# A nanobody against a nickel-type superoxide dismutase maturation protease

Let's begin with the surface the nanobody covers. On this protease, from a Candidatus Saccharibacteria bacterium, it consists of an exposed loop running from hydrophobic to acidic residues, a cluster of mixed charges beside it, and the C-terminal tail.

The target sequence, possibly one domain of the protein, is: MKKMLYIRRVVGKSMWPILDPEQVVLVMRKRRYREEDVVVILHDGKEKIKRIREEHRGRFDMRGDNPARSTDSRHFGLIEKSDIIGKVIWPRV

Our starting nanobody is: QVQLVESGGGLVQAGDSLRLSCAASGLDSDNYKLGWFRQAPGREREFVASINIFNGFTYGTDSVKGRFAISRDNAKNTMYLQMNSLKPEDTAVYYCAALDLLHRDYTFHYWGQGTQVTVSS

Computed backbone of the complex, before any changes:
Amino acid sequence: MKKMLYIRRVVGKSMWPILDPEQVVLVMRKRRYREEDVVVILHDGKEKIKRIREEHRGRFDMRGDNPARSTDSRHFGLIEKSDIIGKVIWPRV
Amino acid sequence: QVQLVESGGGLVQAGDSLRLSCAASGLDSDNYKLGWFRQAPGREREFVASINIFNGFTYGTDSVKGRFAISRDNAKNTMYLQMNSLKPEDTAVYYCAALDLLHRDYTFHYWGQGTQVTVSS
Repeated sequence: MKKMLYIRRVVGKSMWPILDPEQVVLVMRKRRYREEDVVVILHDGKEKIKRIREEHRGRFDMRGDNPARSTDSRHFGLIEKSDIIGKVIWPRV
Repeated sequence: QVQLVESGGGLVQAGDSLRLSCAASGLDSDNYKLGWFRQAPGREREFVASINIFNGFTYGTDSVKGRFAISRDNAKNTMYLQMNSLKPEDTAVYYCAALDLLHRDYTFHYWGQGTQVTVSS
């Protein structure tokens, strides 16, 4: 059974100052994800939180809001939809 | 237009406490984060602490944890930085700043004029 709603705690500073370390977020699995959505992805066996900068043919360019502290698509390339765990729906970001 | 005005700076001795105030006006929603930054002579401006207006969540840099506390009086639109156990290395100009969480400006965009804090040994 797939869960649709998750509670997650922010780790690291890749989304600072929009999201703070240790801040709690609610994450919801969506059928579609859009540009500017903040999402949790699974990459290299780890959950990471990033913002969708751009979608191109069903793949997503991921960026942290804090470029200096983010390892994202500038480093590991585009992310498939199947690797998106869900969208941060609270707090609004 | 967001406007921020700091007050409460001054000269104190090591070990003293001081409370800074930031009067915020022009906040058009609760979707702001207010914060304190500081800049010592010859150093880059550094983050100190922040508070999310909507949910009250606070976050502070490691160097001030346990000594500084950020808070807010919603009725007065005023943010405070309570600084305890002050050290000479806390000497800096302290700036109030604001971030609009919904306008996709991923940095603190609004800044006050700064207030000087000097801690003598």

Numbering runs sequentially along each chain, not by an antibody scheme. Every structure and binding change here is a model's prediction rather than an observation. Each variant is compared with its parent, the best design up to that point, and all substitutions are in the binder.

## S50→K, Y106→F and F108→Y

With S50→K, Y106→F and F108→Y, predicted binding is far weaker. The variant cannot be placed reliably, so we reason from the parent. In CDR3, Y106 hydrogen-bonds to target E36 and R51, which phenylalanine cannot do, while F108 rests against target P17. Lysine may also crowd the spot where little S50 grazes target D20.

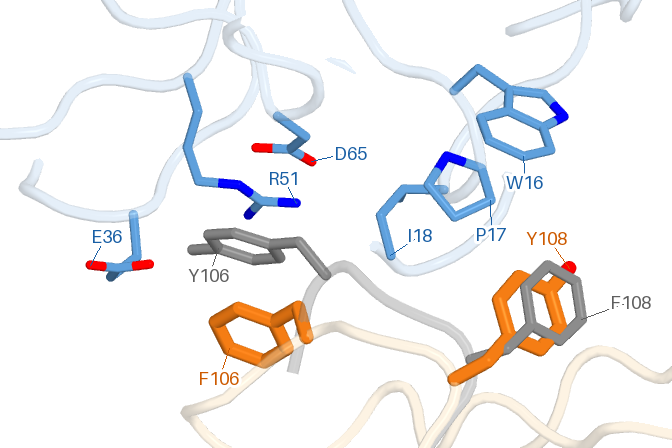
Y106→F and F108→Y are laid onto the parent's pose near target W16, P17, I18, E36, R51 and D65, with old side chains gray, new ones orange and the target's blue. These views use one predicted model apiece and draw its polar contacts as dashes; the text goes by what most predictions agree on, which may be fewer bonds.

## L99→F and F108→R

Pairing L99→F with F108→R is computed to be strongly unfavorable, and no dependable pose emerges. In the parent, L99 and F108 together cover target P17, and L99 also reaches I18. A bulkier ring and a new charge plausibly disrupt that hydrophobic fit.

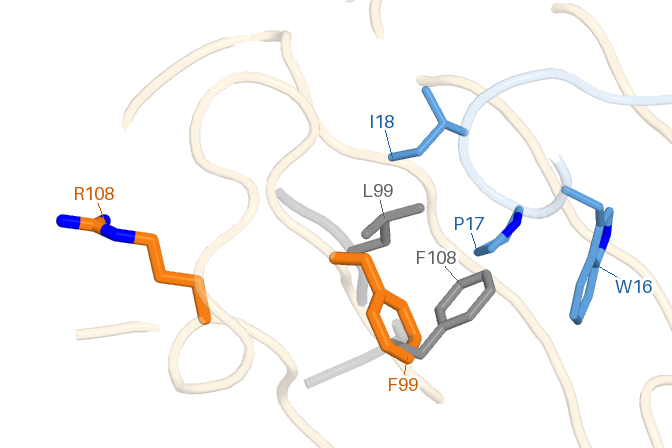
L99→F and F108→R are laid onto the parent's pose beside target W16, P17 and I18.

## N55→T and Y106→R

N55→T and Y106→R make predicted binding much stronger. In CDR2, threonine settles against target W90, which asparagine only brushed. Arginine keeps tyrosine's packing against target I18, R51 and D65 and trades its hydrogen bonds for salt bridges to E36 and D65, although it brings a positive charge near R51. Either substitution could supply the gain, and both go into the new parent.

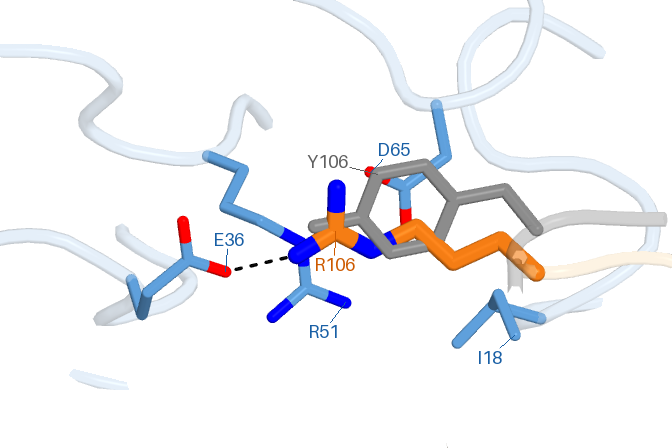
Y106→R is shown among target I18, E36, R51 and D65.

## S50→I, Y59→H and L99→F

Predicted binding falls sharply with S50→I, Y59→H and L99→F, and the binder's position becomes uncertain. The parent's Y59 lies across target W16, D20 and P21, where histidine would offer a smaller, more polar ring. Both enlarging position 50 and putting phenylalanine at 99 have now featured in two large losses, so crowding is a suspect, though neither is isolated.

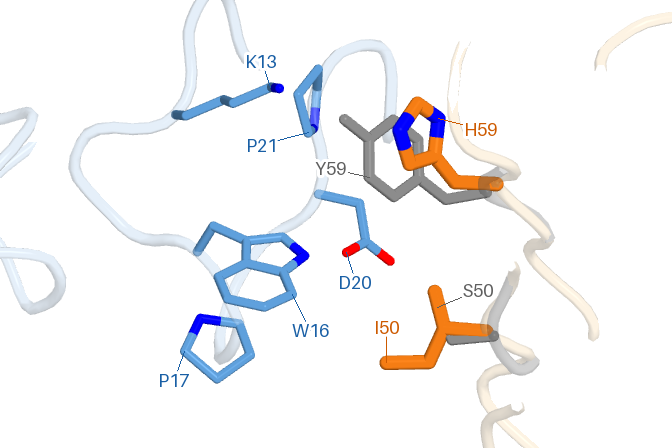
Y59→H and S50→I are laid onto the parent's pose near target K13, W16, P17, D20 and P21.

## F54→N and R106→G

The combination of F54→N and R106→G is computed to be unfavorable. Position 54 only skims target W90 with either residue. Glycine, however, gives up both of arginine's salt bridges and its packing, leaving faint contact with target P17 and I18. That missing side chain is the likelier cause.

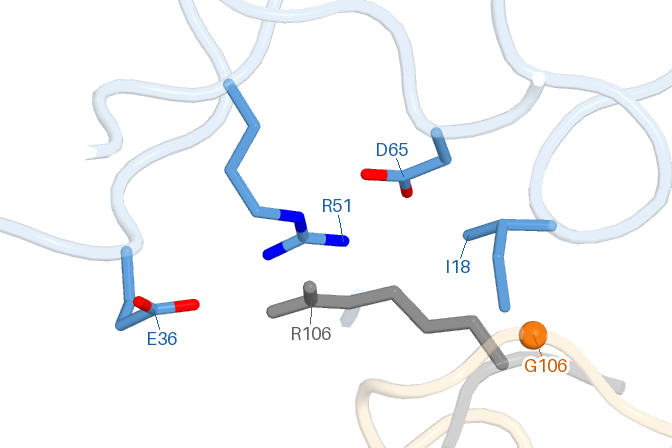
R106→G is shown with target I18, E36, R51 and D65.

## Y32→W, F54→V and D100→N

For Y32→W, F54→V and D100→N, predicted binding is stronger, and we carry all three forward. Their own contacts don't explain why: positions 32 and 100 make no lasting contact, and 54 still just grazes target W90. Elsewhere, binder T55 gains target P91, and binder R104 packs against and forms a salt bridge with target E36. The effect may be indirect, through the way the loops sit.

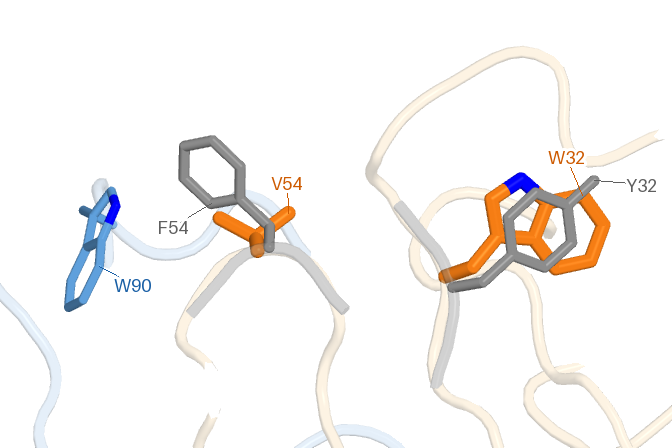
F54→V and Y32→W are shown with target W90.

## N31→D and N52→I

N31→D together with N52→I is computed to be favorable. In CDR1, asparagine's slight contact with target R92 becomes a salt bridge from aspartate. Isoleucine at 52 adds only a light touch on target D20 and Q23, where there was no steady contact before. The charge pair is the more obvious explanation, but the two are not separated, and both join the parent.

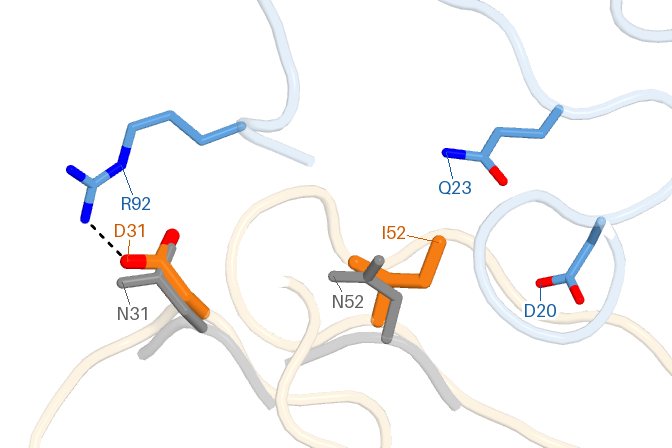
N31→D and N52→I are shown with target D20, Q23 and R92.

## Y59→F, L99→V and T107→M

Y59→F, L99→V and T107→M leave predicted binding essentially unchanged, so the parent stays. Phenylalanine covers target D20 and P21 as tyrosine did, suggesting that the hydroxyl is dispensable. Valine loses target P17 and scarcely reaches I18, while position 107 remains marginal to P17. Binder F108 picks up target W16, perhaps offsetting the lost packing.

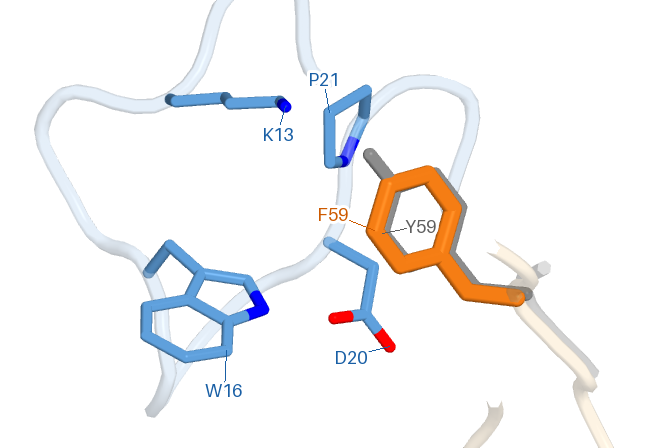
Y59→F is shown beside target K13, W16, D20 and P21.

## K33→Y and R106→D

K33→Y with R106→D gives far weaker predicted binding and no trustworthy pose. The parent's K33 makes a salt bridge with target D20 and a hydrogen bond to the backbone of P17; tyrosine cannot supply that charge. Aspartate at 106 would face target E36 and D65, probably turning attraction into repulsion.

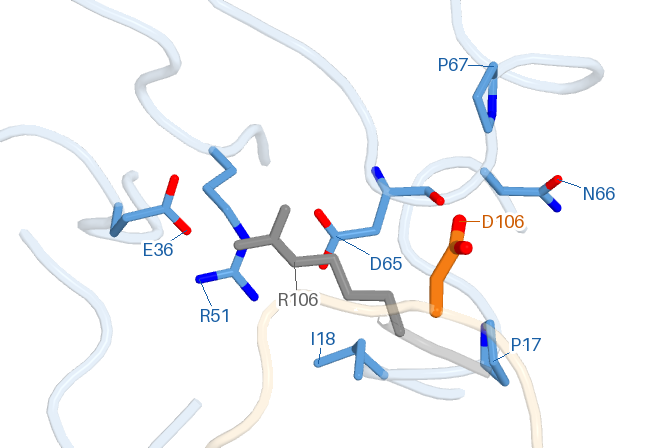
R106→D is laid onto the parent's pose, with target I18, E36, R51 and D65 among the surrounding residues.

## D31→S, I52→Y and Y59→Q

The set D31→S, I52→Y and Y59→Q is computed to be very unfavorable. Tyrosine at 52 actually adds contacts, lying against target Q23 and hydrogen-bonding to it and to the I18 backbone. But serine abandons the salt bridge to target R92, and glutamine keeps target D20 while losing P21. Notice that new hydrogen bonds need not make up for what is surrendered.

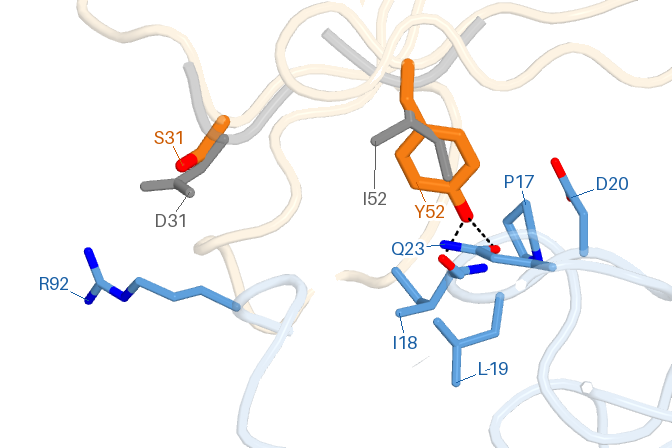
I52→Y and D31→S are shown with target residues including I18, D20, Q23 and R92.

## T55→D and F108→P

After T55→D and F108→P, predicted binding is much weaker, with no well-defined placement. Aspartate would put a charge where threonine meets the largely nonpolar target W90 and P91. Proline removes the aromatic ring from target P17 and could also distort CDR3. Either might be enough.

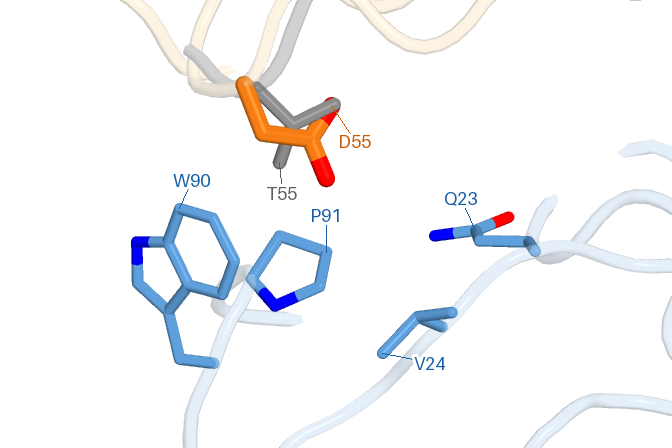
T55→D is laid onto the parent's pose near target Q23, V24, W90 and P91.

## R106→Y and H109→S

R106→Y and H109→S are computed to be about neutral, and the parent is retained. Tyrosine keeps the packing against target I18, R51 and D65, with a hydrogen bond to E36 replacing the salt bridges. Position 109 has no steady contact either way, and binder R104 now lies near the like-charged target R51. So arginine's bridges seem replaceable, which hints that N55→T mattered in the earlier gain, although the background has since changed.

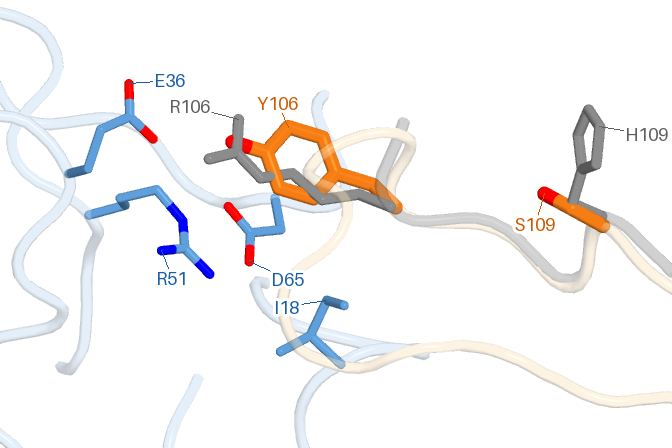
R106→Y and H109→S are shown with target I18, E36, R51 and D65.

## F57→S, Y59→N and L99→I

Predicted binding weakens with F57→S, Y59→N and L99→I. Isoleucine preserves leucine's contacts with target P17 and I18, so our attention goes to CDR2. F57 spanned target D20, E22 and Q23, whereas serine hardly reaches Q23. Asparagine at 59 gains a hydrogen bond to target D20 but lets go of P21. Broad rings seem to suit this stretch, polar as it is.

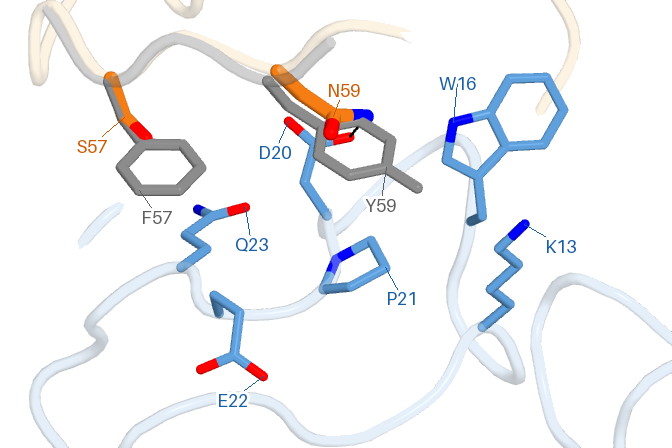
Y59→N and F57→S are shown with target residues including D20, P21, E22 and Q23.

## K33→M, F57→Y and R106→Q

Combining K33→M, F57→Y and R106→Q is computed to be highly unfavorable, and the pose is unresolved. Methionine resembles lysine in shape but can neither pair with target D20 nor donate a hydrogen bond to P17. Glutamine removes the charge facing target E36 and D65. Since uncharged tyrosine was tolerated at 106, I suspect position 33, though the added hydroxyl at 57 remains untested alone.

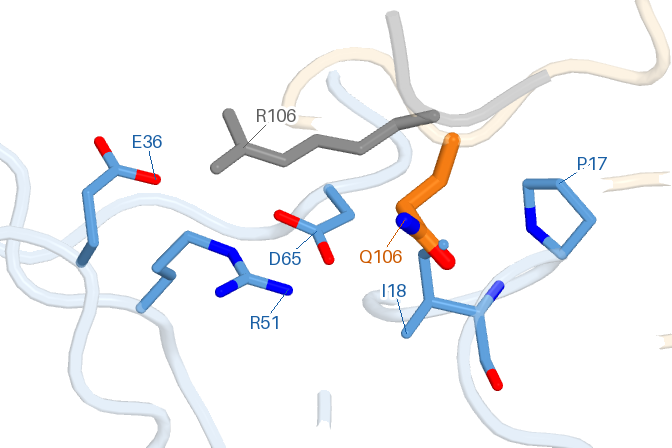
R106→Q is laid onto the parent's pose near target P17, I18, E36, R51 and D65.

## K33→R, T55→F and L101→D

K33→R, T55→F and L101→D yield much weaker predicted binding, again without a credible pose. Arginine keeps the charge but may not fit lysine's place between target P17 and D20. Phenylalanine could crowd target W90 and P91, and aspartate puts a charge where leucine met target I18. We cannot tell whether arginine alone would be tolerated.

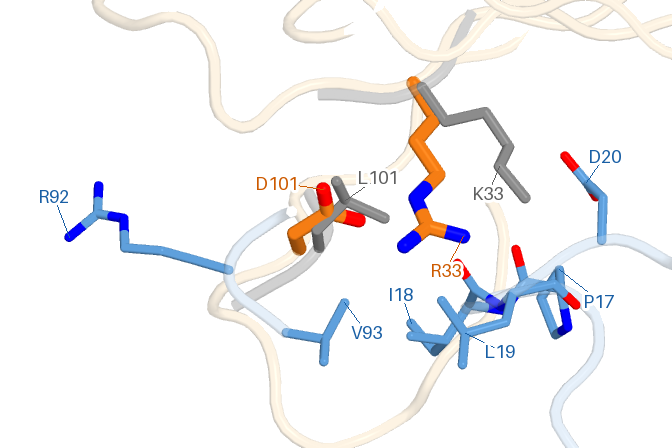
K33→R and L101→D are laid onto the parent's pose near target residues including P17, I18, D20 and R92.

## Y59→F, L99→R and R106→S

With Y59→F, L99→R and R106→S, predicted binding is far weaker. Arginine at 99 exchanges hydrophobic packing for a hydrogen bond to the target's I18 backbone, and serine at 106 retains only I18. The binder shifts: its D31, V54 and L101 engage target W90, but D31 loses target R92, K33 loses its bond to P17, and F47 leaves W16. F59, tolerated earlier, covers target W16, D20 and P21, so the CDR3 substitutions look more responsible.

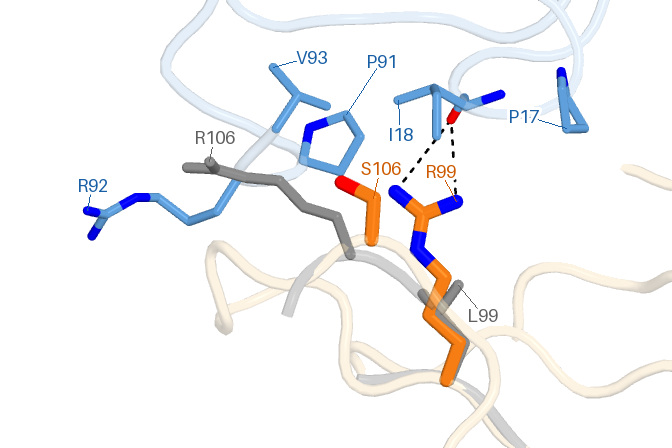
R106→S and L99→R are shown with the old binder laid onto the new pose, near target P17, I18, P91, R92 and V93.

## What this target wants

The best design carries N31→D, Y32→W, N52→I, F54→V, N55→T, D100→N and Y106→R. Its interface is modelled with confidence, and its predicted binding is much stronger than the start's.

Its sequence is: QVQLVESGGGLVQAGDSLRLSCAASGLDSDDWKLGWFRQAPGREREFVASIIIVTGFTYGTDSVKGRFAISRDNAKNTMYLQMNSLKPEDTAVYYCAALNLLHRDRTFHYWGQGTQVTVSS

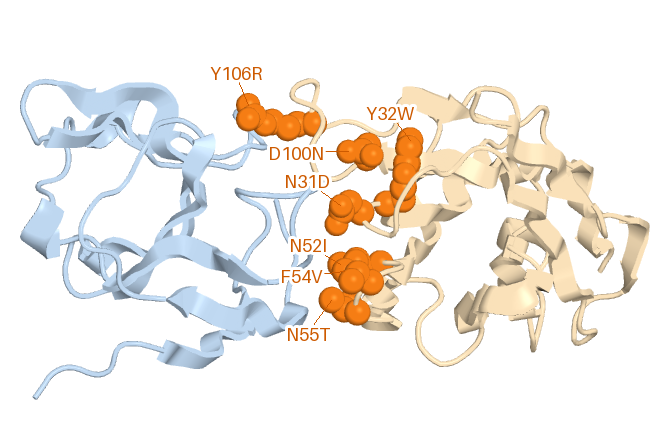
The final complex shows the target in pale blue, the binder in pale orange, and side chains that differ from the start as orange spheres.

The predictions favor hydrophobic cover for target W16, P17 and I18, supplied by binder F47, L99, L101 and F108, with a modest aliphatic side chain at 99. They favor lysine at 33, engaging target D20 and the P17 backbone, and aromatic rings at 57 and 59 over target D20 through Q23.

At the charged cluster, they favor a large side chain at 106 with a polar tip, arginine or tyrosine, reaching target E36 alongside binder R104. Along the tail, they favor aspartate at 31 opposite target R92, threonine at 55 against W90 and P91, and L102 against R92 and V93.

They argue against charges on the hydrophobic patches, bulk at 50 or 99, replacing K33, small or acidic residues at 106, and trading rings for polar side chains at 57 and 59. Because every variant combines substitutions, each of these preferences remains an inference.